User: The target is the protein with UniProt accession Q56419, or a domain of it.

Target sequence: MEGRTLEEVQEEVFKRHGVLVPKKELEDLAKALEEAGLLLTEKVEARLKEEEEKLKRERPMRLAGLSYPEGEREARAFLEAFRASYPGEGEEARVLLMPHLEPSRVPEVYGAALAALEKTPPPERIYLVGVAHRPLKEKAAALPVPFQTPFGPALPDLPALQALDALLPFELFNTPLAFREEHSLELPLFFLKGRFPEARVLPLLVARRSPELGEALKVVLRDFPGLLVLAVDLSHVGPRFGDTPLTRTLAEEARRRDLGFLERLAEGEPEAALAFLGANPTRIDGVEVVASLLPLLRERKGKVLAHRLDLEAPTLSAVGAGTLVL

Starting minibinder: GSEDLEEELEQAIEEAEELAEQVEEHEEAGRVDEAIRAYYRLSKELVRISEAARRLGDEELFERAWREGIKAHRRAIELWEETK

Computed backbone of the complex, before any changes:
Amino acid sequence: MEGRTLEEVQEEVFKRHGVLVPKKELEDLAKALEEAGLLLTEKVEARLKEEEEKLKRERPMRLAGLSYPEGEREARAFLEAFRASYPGEGEEARVLLMPHLEPSRVPEVYGAALAALEKTPPPERIYLVGVAHRPLKEKAAALPVPFQTPFGPALPDLPALQALDALLPFELFNTPLAFREEHSLELPLFFLKGRFPEARVLPLLVARRSPELGEALKVVLRDFPGLLVLAVDLSHVGPRFGDTPLTRTLAEEARRRDLGFLERLAEGEPEAALAFLGANPTRIDGVEVVASLLPLLRERKGKVLAHRLDLEAPTLSAVGAGTLVL
Amino acid sequence: GSEDLEEELEQAIEEAEELAEQVEEHEEAGRVDEAIRAYYRLSKELVRISEAARRLGDEELFERAWREGIKAHRRAIELWEETK
Repeated sequence: MEGRTLEEVQEEVFKRHGVLVPKKELEDLAKALEEAGLLLTEKVEARLKEEEEKLKRERPMRLAGLSYPEGEREARAFLEAFRASYPGEGEEARVLLMPHLEPSRVPEVYGAALAALEKTPPPERIYLVGVAHRPLKEKAAALPVPFQTPFGPALPDLPALQALDALLPFELFNTPLAFREEHSLELPLFFLKGRFPEARVLPLLVARRSPELGEALKVVLRDFPGLLVLAVDLSHVGPRFGDTPLTRTLAEEARRRDLGFLERLAEGEPEAALAFLGANPTRIDGVEVVASLLPLLRERKGKVLAHRLDLEAPTLSAVGAGTLVL
Repeated sequence: GSEDLEEELEQAIEEAEELAEQVEEHEEAGRVDEAIRAYYRLSKELVRISEAARRLGDEELFERAWREGIKAHRRAIELWEETK
């Protein structure tokens, strides 16, 4: 009955079966189906409204016991084990690019981020910019509530969040449901809160390129200084992402692409980094974040601390992760 | 379209004019918290004016409204810091 009139259905039934179903019987069936669909819609909408109201007060842990330990003592031991997986020294970051891929898949990449944080003076606040995996009503969003962690709640920087919203031509706080399961904030936040327990947080998501966000953040960061964190993954290759099965050649190309991108960012050339990717159809998770934040990345030089292309043998696919300080 | 964008601009201008009057009134009355909130809202409407102007190709209004939005935003911060 999808997309057809009742007369078209009646005619098709007659053509196929030689039976003319009375129009009233088809009308009664259509009404019953509509009423059942309406009742289901109302139940779903009530549940979503309930979840939305909860998210206006706090954002609970969703990955405790799955991606990191729930208890504080175990979480600290977990944090230290990740630091130990990276034997190098970090460098001070004003901007940190780090992954949001499952931590156990890329332990030394997260360890490199921790090494950078060791060299970084404790900031008053952290601008944590992740990638929206659920639709946003706007190009970007924030959720101005405590995010729970095993190290206690990560408190929002309400004055800075209000200031940011005031400098955007769209509503920043109107998509709370997008944060419910957003691992691109929760996974990096575990590491950040563990190292900077007193820092407040601006939890931000980007869905689509927003030059407005970059210009607004440039003003807000000057007025409310802090650490800028881009919580992004790199290349996504293979059948899980709509590509051909991963081969050694394709993996080498993805590594070169990831490193070429990161190295151009490290040279303070974010437009060149994006142009370097422009002819390549392969997805980089963080492209929309970098493209939004150009004013904050230009002329800021730094160093690539780590990279891994994480191989997913069962799916013949891979995801890149890196740690960059600027 | 262009007609929707022009309506959006007109609405934002009207709202900004109302807010400009409210901030003046609140400051004169010493209602600091109300003034802070009004300045944040004024900043947002000025930024909306700026963005609509950019999309309509009005470069002068785009730049002017952006600067005025920053001024309003910073006035709110100044007031907030004075009462901290």

Reply: All structures and outcomes here are a model's predictions, plausible but untested by experiment.

User: What does His73Asn do to the binder?

Reply: His73, on helix 3, rests against the target's Ala163 and Leu167 and hydrogen-bonds to its Asp223. The variant scores far below the starting design, which remains the template. No reliable binding arrangement emerges. Asparagine can form hydrogen bonds too, but it is probably too small to reach the aspartate while covering the nonpolar residues.

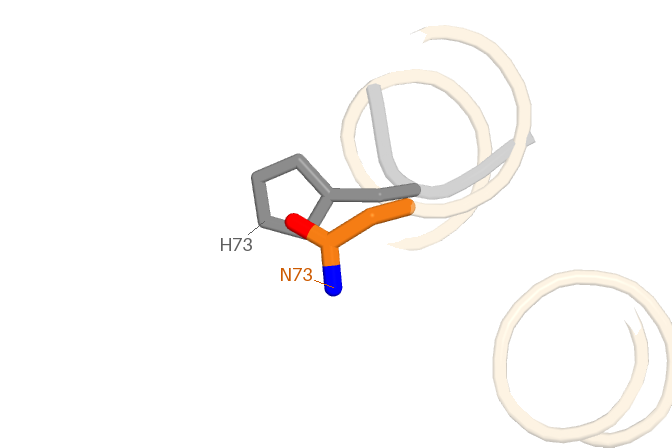
His73Asn, with the old binder overlaid on the new pose, the old side chain gray and the new one orange; target residues, blue in close-ups, are too distant to appear. The close-ups each come from a single predicted structure, whose polar contacts are dashed; some don't hold up in repeat predictions, and the text doesn't count them.

User: And His73Leu?

Reply: This replaces the same ring beside the target's Ala163, Leu167 and Asp223, and it is also strongly disfavored by the calculation. The model cannot place the binder with confidence. Leucine offers nonpolar bulk but no side-chain hydrogen bond, so the two variants suggest that histidine's shape and polarity matter together.

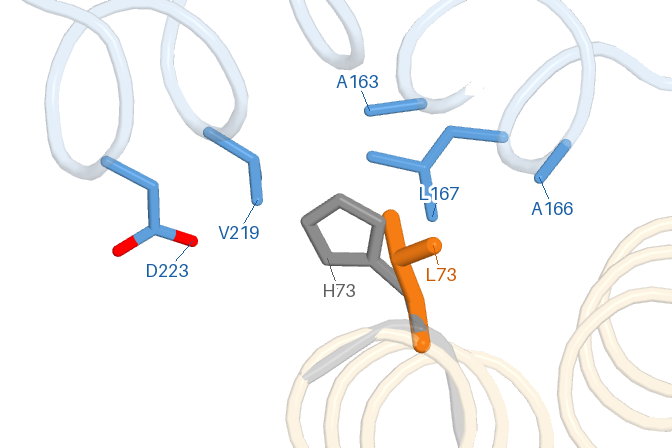
His73Leu among target residues Ala163, Ala166, Leu167, Val219 and Asp223.

User: What about Trp66Met?

Reply: Trp66, on binder helix 3, lies against the target's Glu215 and Val219. Methionine underperforms badly in silico, so tryptophan stays. The binder's position becomes uncertain, perhaps because a thin, flexible chain cannot cover the target helix as a broad ring does.

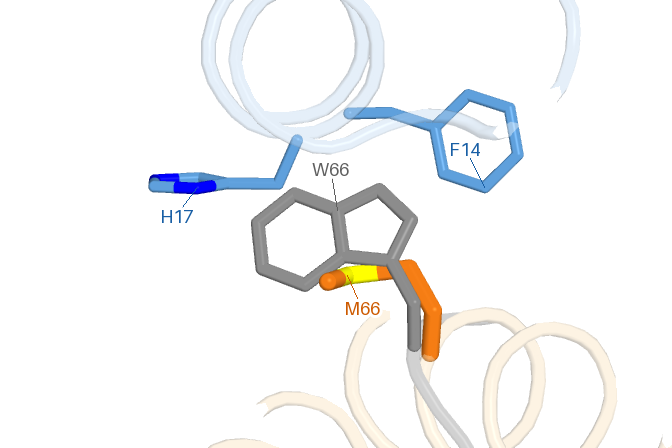
Trp66Met near target Phe14 and His17, with the old binder overlaid on the new pose.

User: How does Arg48Glu fare?

Reply: Arg48, on binder helix 2, leans on Pro169 in a target loop. With glutamate, the modelled interface deteriorates sharply, and the substitution is dropped. There is no dependable pose to inspect, but a negative charge may be unwelcome near the target's Glu171.

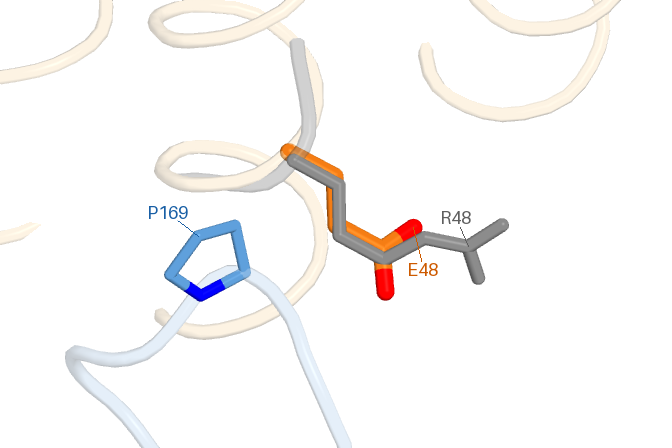
Arg48Glu beside target Pro169.

User: What happens with Ser43Ala/Gly69Ala?

Reply: Ser43, on binder helix 2, hydrogen-bonds to the backbone of target Ala166, while Gly69, on helix 3, only grazes target Leu167. The pair outperforms the template in silico and is carried forward. The hydrogen bond disappears, and the alanines merely brush those same residues, so contacts do not explain the gain. Alanine favors helices more than serine or glycine and may steady the binder, though neither substitution can be credited alone.

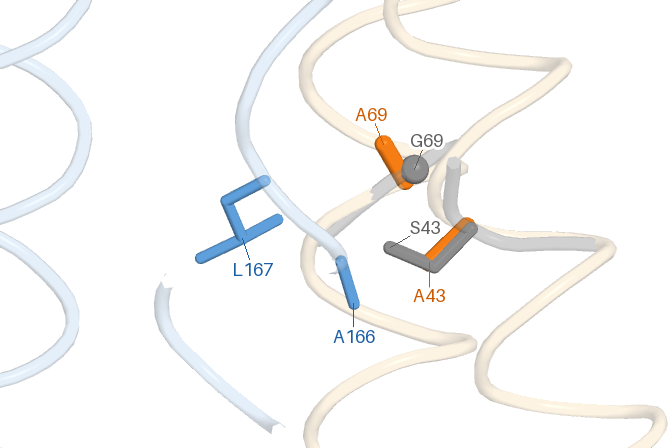
Ser43Ala/Gly69Ala with target Ala166 and Leu167.

User: What does Ile77Glu change?

Reply: Ile77, on binder helix 3, sits against the target's Asp223 and Phe224. The variant scores slightly below the template and is not kept. Glutamate still meets Phe224 but brings a negative charge close to Asp223, a likely cost. Binder His73 trades its hydrogen bond to Asp223 for one to the backbone of target Ala163, and binder Ile70 loses contact with target Val219.

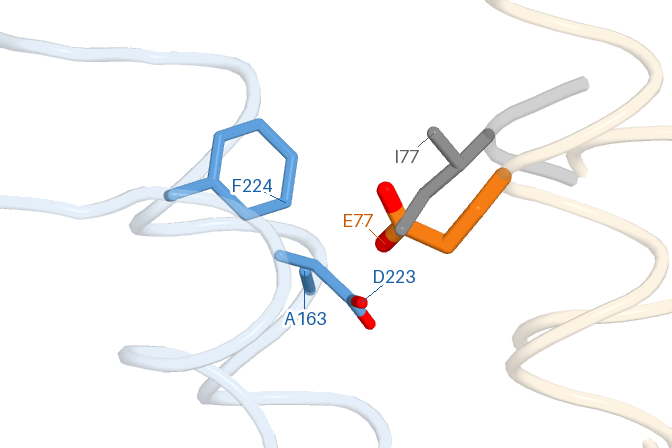
Ile77Glu with target Ala163, Asp223 and Phe224.

User: And Tyr40Val?

Reply: Tyr40, on binder helix 2, covers the target's Gln162, Ala163 and Ala166. The variant scores about level with the template, which is retained. The binder sits differently, however, with Val40 against the target's Gly37 and Leu40. The tie therefore does not show that valine can do tyrosine's job at the original site.

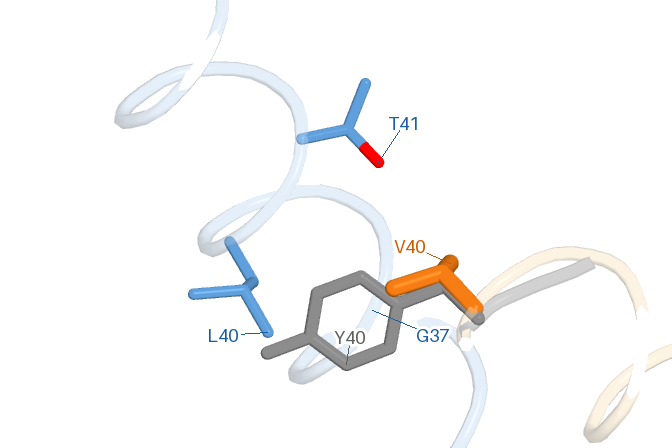
Tyr40Val near target Gly37, Leu40 and Thr41, with the old binder overlaid on the new pose.

User: How about Ile77Leu?

Reply: This again replaces the isoleucine touching target Asp223 and Phe224. The modelled interface improves, and Leu77 joins the template. Leucine meets the same residues, while binder His73 loses contact with target Ala163, so no added partner accounts for the result. Leucine may fit the surface better, and it generally suits a helix better than beta-branched isoleucine.

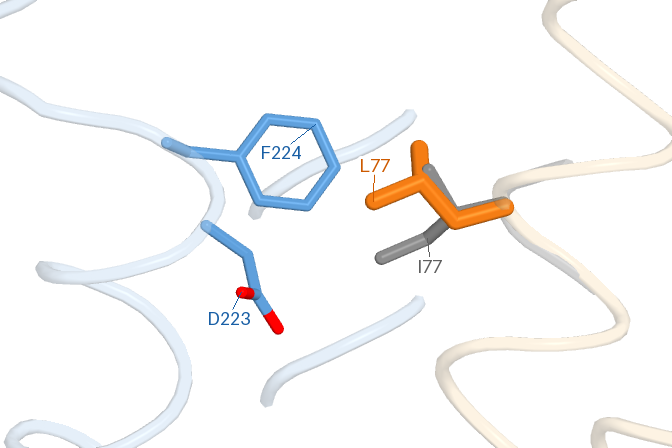
Ile77Leu beside target Asp223 and Phe224.

User: What comes of Lys44Phe/Val47Met?

Reply: Both lie on binder helix 2. Lys44 forms a salt bridge with target Asp165 and hydrogen-bonds to the target backbone at Asp165, Leu168 and Phe170. It also touches target Ala166 and Glu171, with a main-chain hydrogen bond to the former. Val47 nestles against target Leu167, Leu168 and Pro169.

The pair is expected to hurt greatly and is set aside. No convincing pose results. Phenylalanine cannot reproduce lysine's polar side-chain contacts, and methionine may crowd the loop, but their effects are not separated.

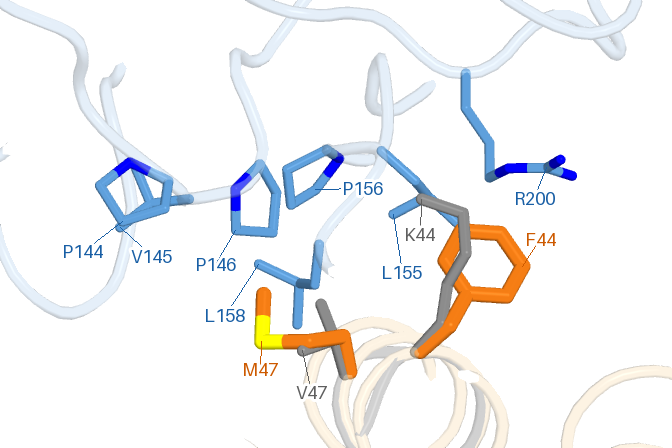
Lys44Phe/Val47Met near target residues including Pro144, Leu155 and Arg200, with the old binder overlaid on the new pose.

User: What about Ala43Trp/Arg74Tyr?

Reply: Binder Ala43 lightly contacts target Ala166. Arg74, on binder helix 3, forms a salt bridge with target Asp223 but also sits near the positive charge of target Arg222. The calculation heavily disfavors this variant, leaving the template unchanged. The binding arrangement is unresolved. Tryptophan may be too large for the space at position 43, and losing the salt bridge could contribute.

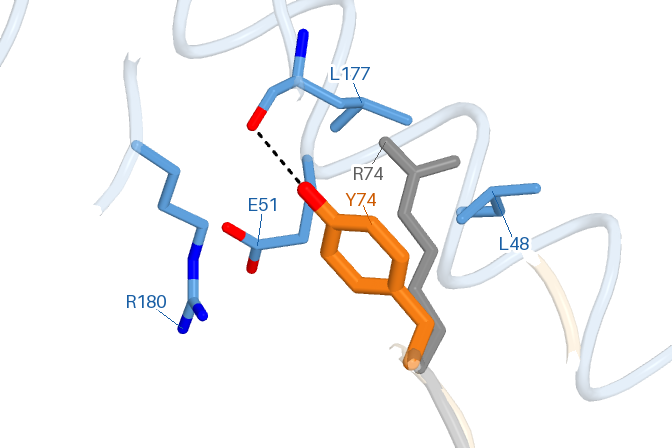
Arg74Tyr near target Leu48, Glu51, Leu177 and Arg180, with the old binder overlaid on the new pose.

User: And Lys44Phe/Arg74Asn?

Reply: Binder Lys44 holds target Asp165 and the neighboring loop backbone, while binder Arg74 pairs with target Asp223. Replacing both scores far below the template, so neither substitution is kept. Again the model finds no trustworthy placement. Both variants containing Lys44Phe fare poorly, which points toward the lysine's importance, although it is never changed alone.

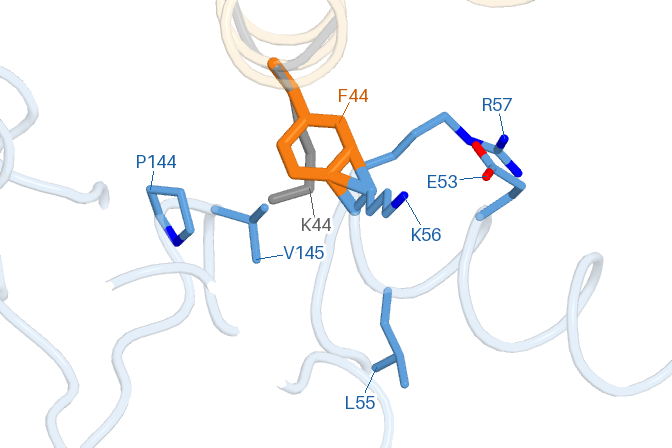
Lys44Phe near target residues including Glu53, Lys56 and Pro144, with the old binder overlaid on the new pose.

User: What does Val47Ala/Arg74Asp do?

Reply: Binder Val47 contacts target Leu167, Leu168 and Pro169, and binder Arg74 faces both Arg222 and Asp223 on the target. This pair is favored by the calculation and becomes part of the template.

Ala47 keeps Leu167 and Leu168 but lets go of Pro169. Asp74 reverses the charge pairing, forming a salt bridge with Arg222 while sitting near the similarly charged Asp223. Elsewhere, binder Tyr40 gains contact with target Ala163, binder Ala43 settles onto target Ala166, and binder Trp66 shifts from target Val219 to Ala216. The smaller residue at 47 may let the helices seat more closely, and the new salt bridge may help, but the gain belongs to the pair.

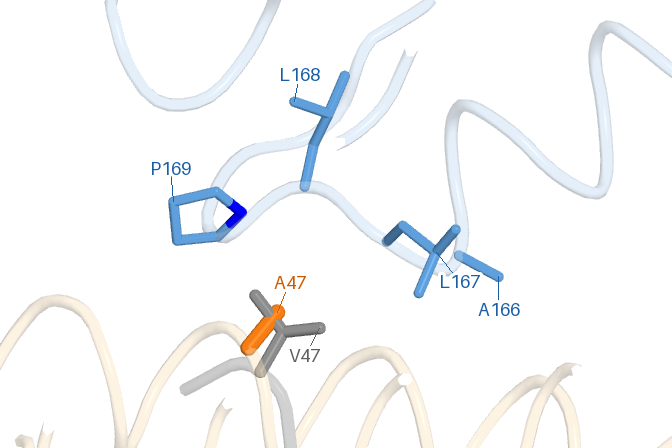
Val47Ala with target Ala166, Leu167, Leu168 and Pro169.

User: How does Arg48Tyr/Glu51Phe compare?

Reply: Both residues, on binder helix 2, touch target Pro169. In this template Arg48 also forms a salt bridge with target Glu171, while Glu51 lies near the negative charge of target Glu212. The variant performs about the same in silico and is not adopted. Both rings rest on Pro169, and Phe51 also reaches target Glu212 and Glu215. Added packing and relief of repulsion may offset the loss of the salt bridge and of binder Tyr40's contact with target Ala163.

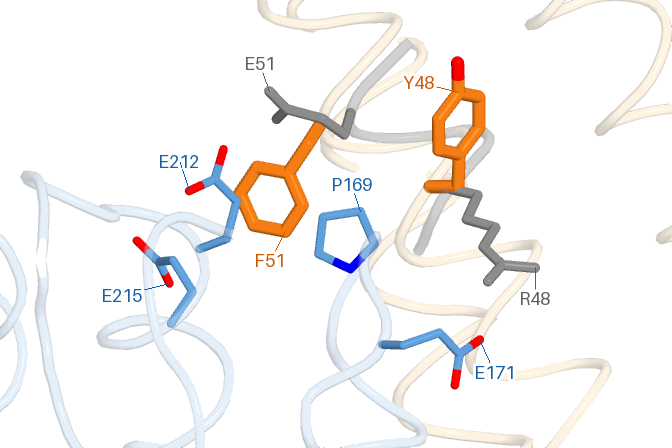
Arg48Tyr/Glu51Phe with target Pro169, Glu171, Glu212 and Glu215.

User: What about Tyr40Lys/Ala43Leu?

Reply: Binder Tyr40 lies over target Ala163 and Ala166, and binder Ala43 also meets Ala166. The variant underperforms the template by a wide margin in silico and is discarded. Its pose is too uncertain to interpret. Leucine may overfill a tight space, as suspected for tryptophan at 43, and charged lysine is probably a poor cover for the target's alanines.

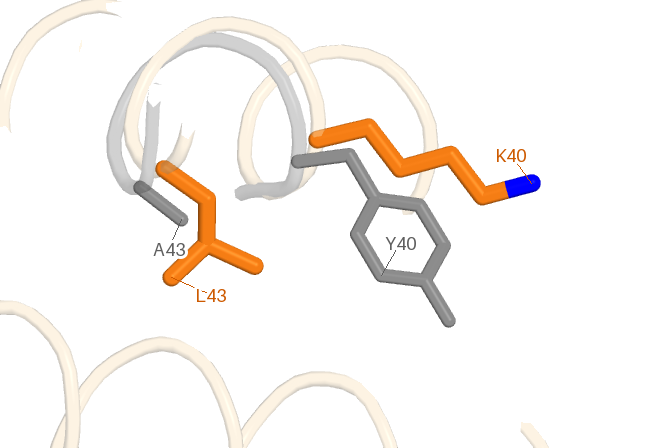
Tyr40Lys/Ala43Leu, with the old binder overlaid on the new pose and no target residue near enough to draw.

User: Which design ranks highest overall, and what does this target want from a binder?

Reply: The top design carries Ser43Ala/Val47Ala/Gly69Ala/Arg74Asp/Ile77Leu. It scores far above the start, and its interface is predicted with confidence.

Its sequence: GSEDLEEELEQAIEEAEELAEQVEEHEEAGRVDEAIRAYYRLAKELARISEAARRLGDEELFERAWREAIKAHDRALELWEETK

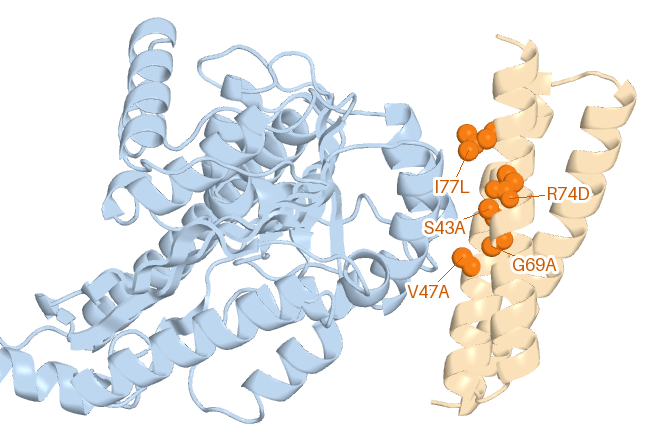
The whole final complex, with the target pale blue, the binder pale orange and side chains that differ from the start as orange spheres.

The predictions favor a binder whose helices 2 and 3 cover the target from Ala163 to Glu171 and from Glu212 to Phe224. On helix 2, they favor lysine at 44 to engage target Asp165 and the loop backbone, flanked by small alanines at 43 and 47. Tyr40 covers the target's alanines. Positions 48 and 51 meet target Pro169 and tolerate a pair of aromatic rings without clear gain.

On helix 3, they favor a broad tryptophan at 66, histidine at 73 to combine packing with a hydrogen bond to target Asp223, and leucine at 77 against target Phe224. Ile70 supplies nonpolar contact with target Val219. Ala69, and Asp74 opposite target Arg222, are each supported only as part of a pair.

The predictions argue against methionine at 66, asparagine or leucine at 73, and glutamate at 48 or, more mildly, at 77. Bulky residues at 43 and phenylalanine at 44 also look best avoided, though that evidence comes only from paired substitutions.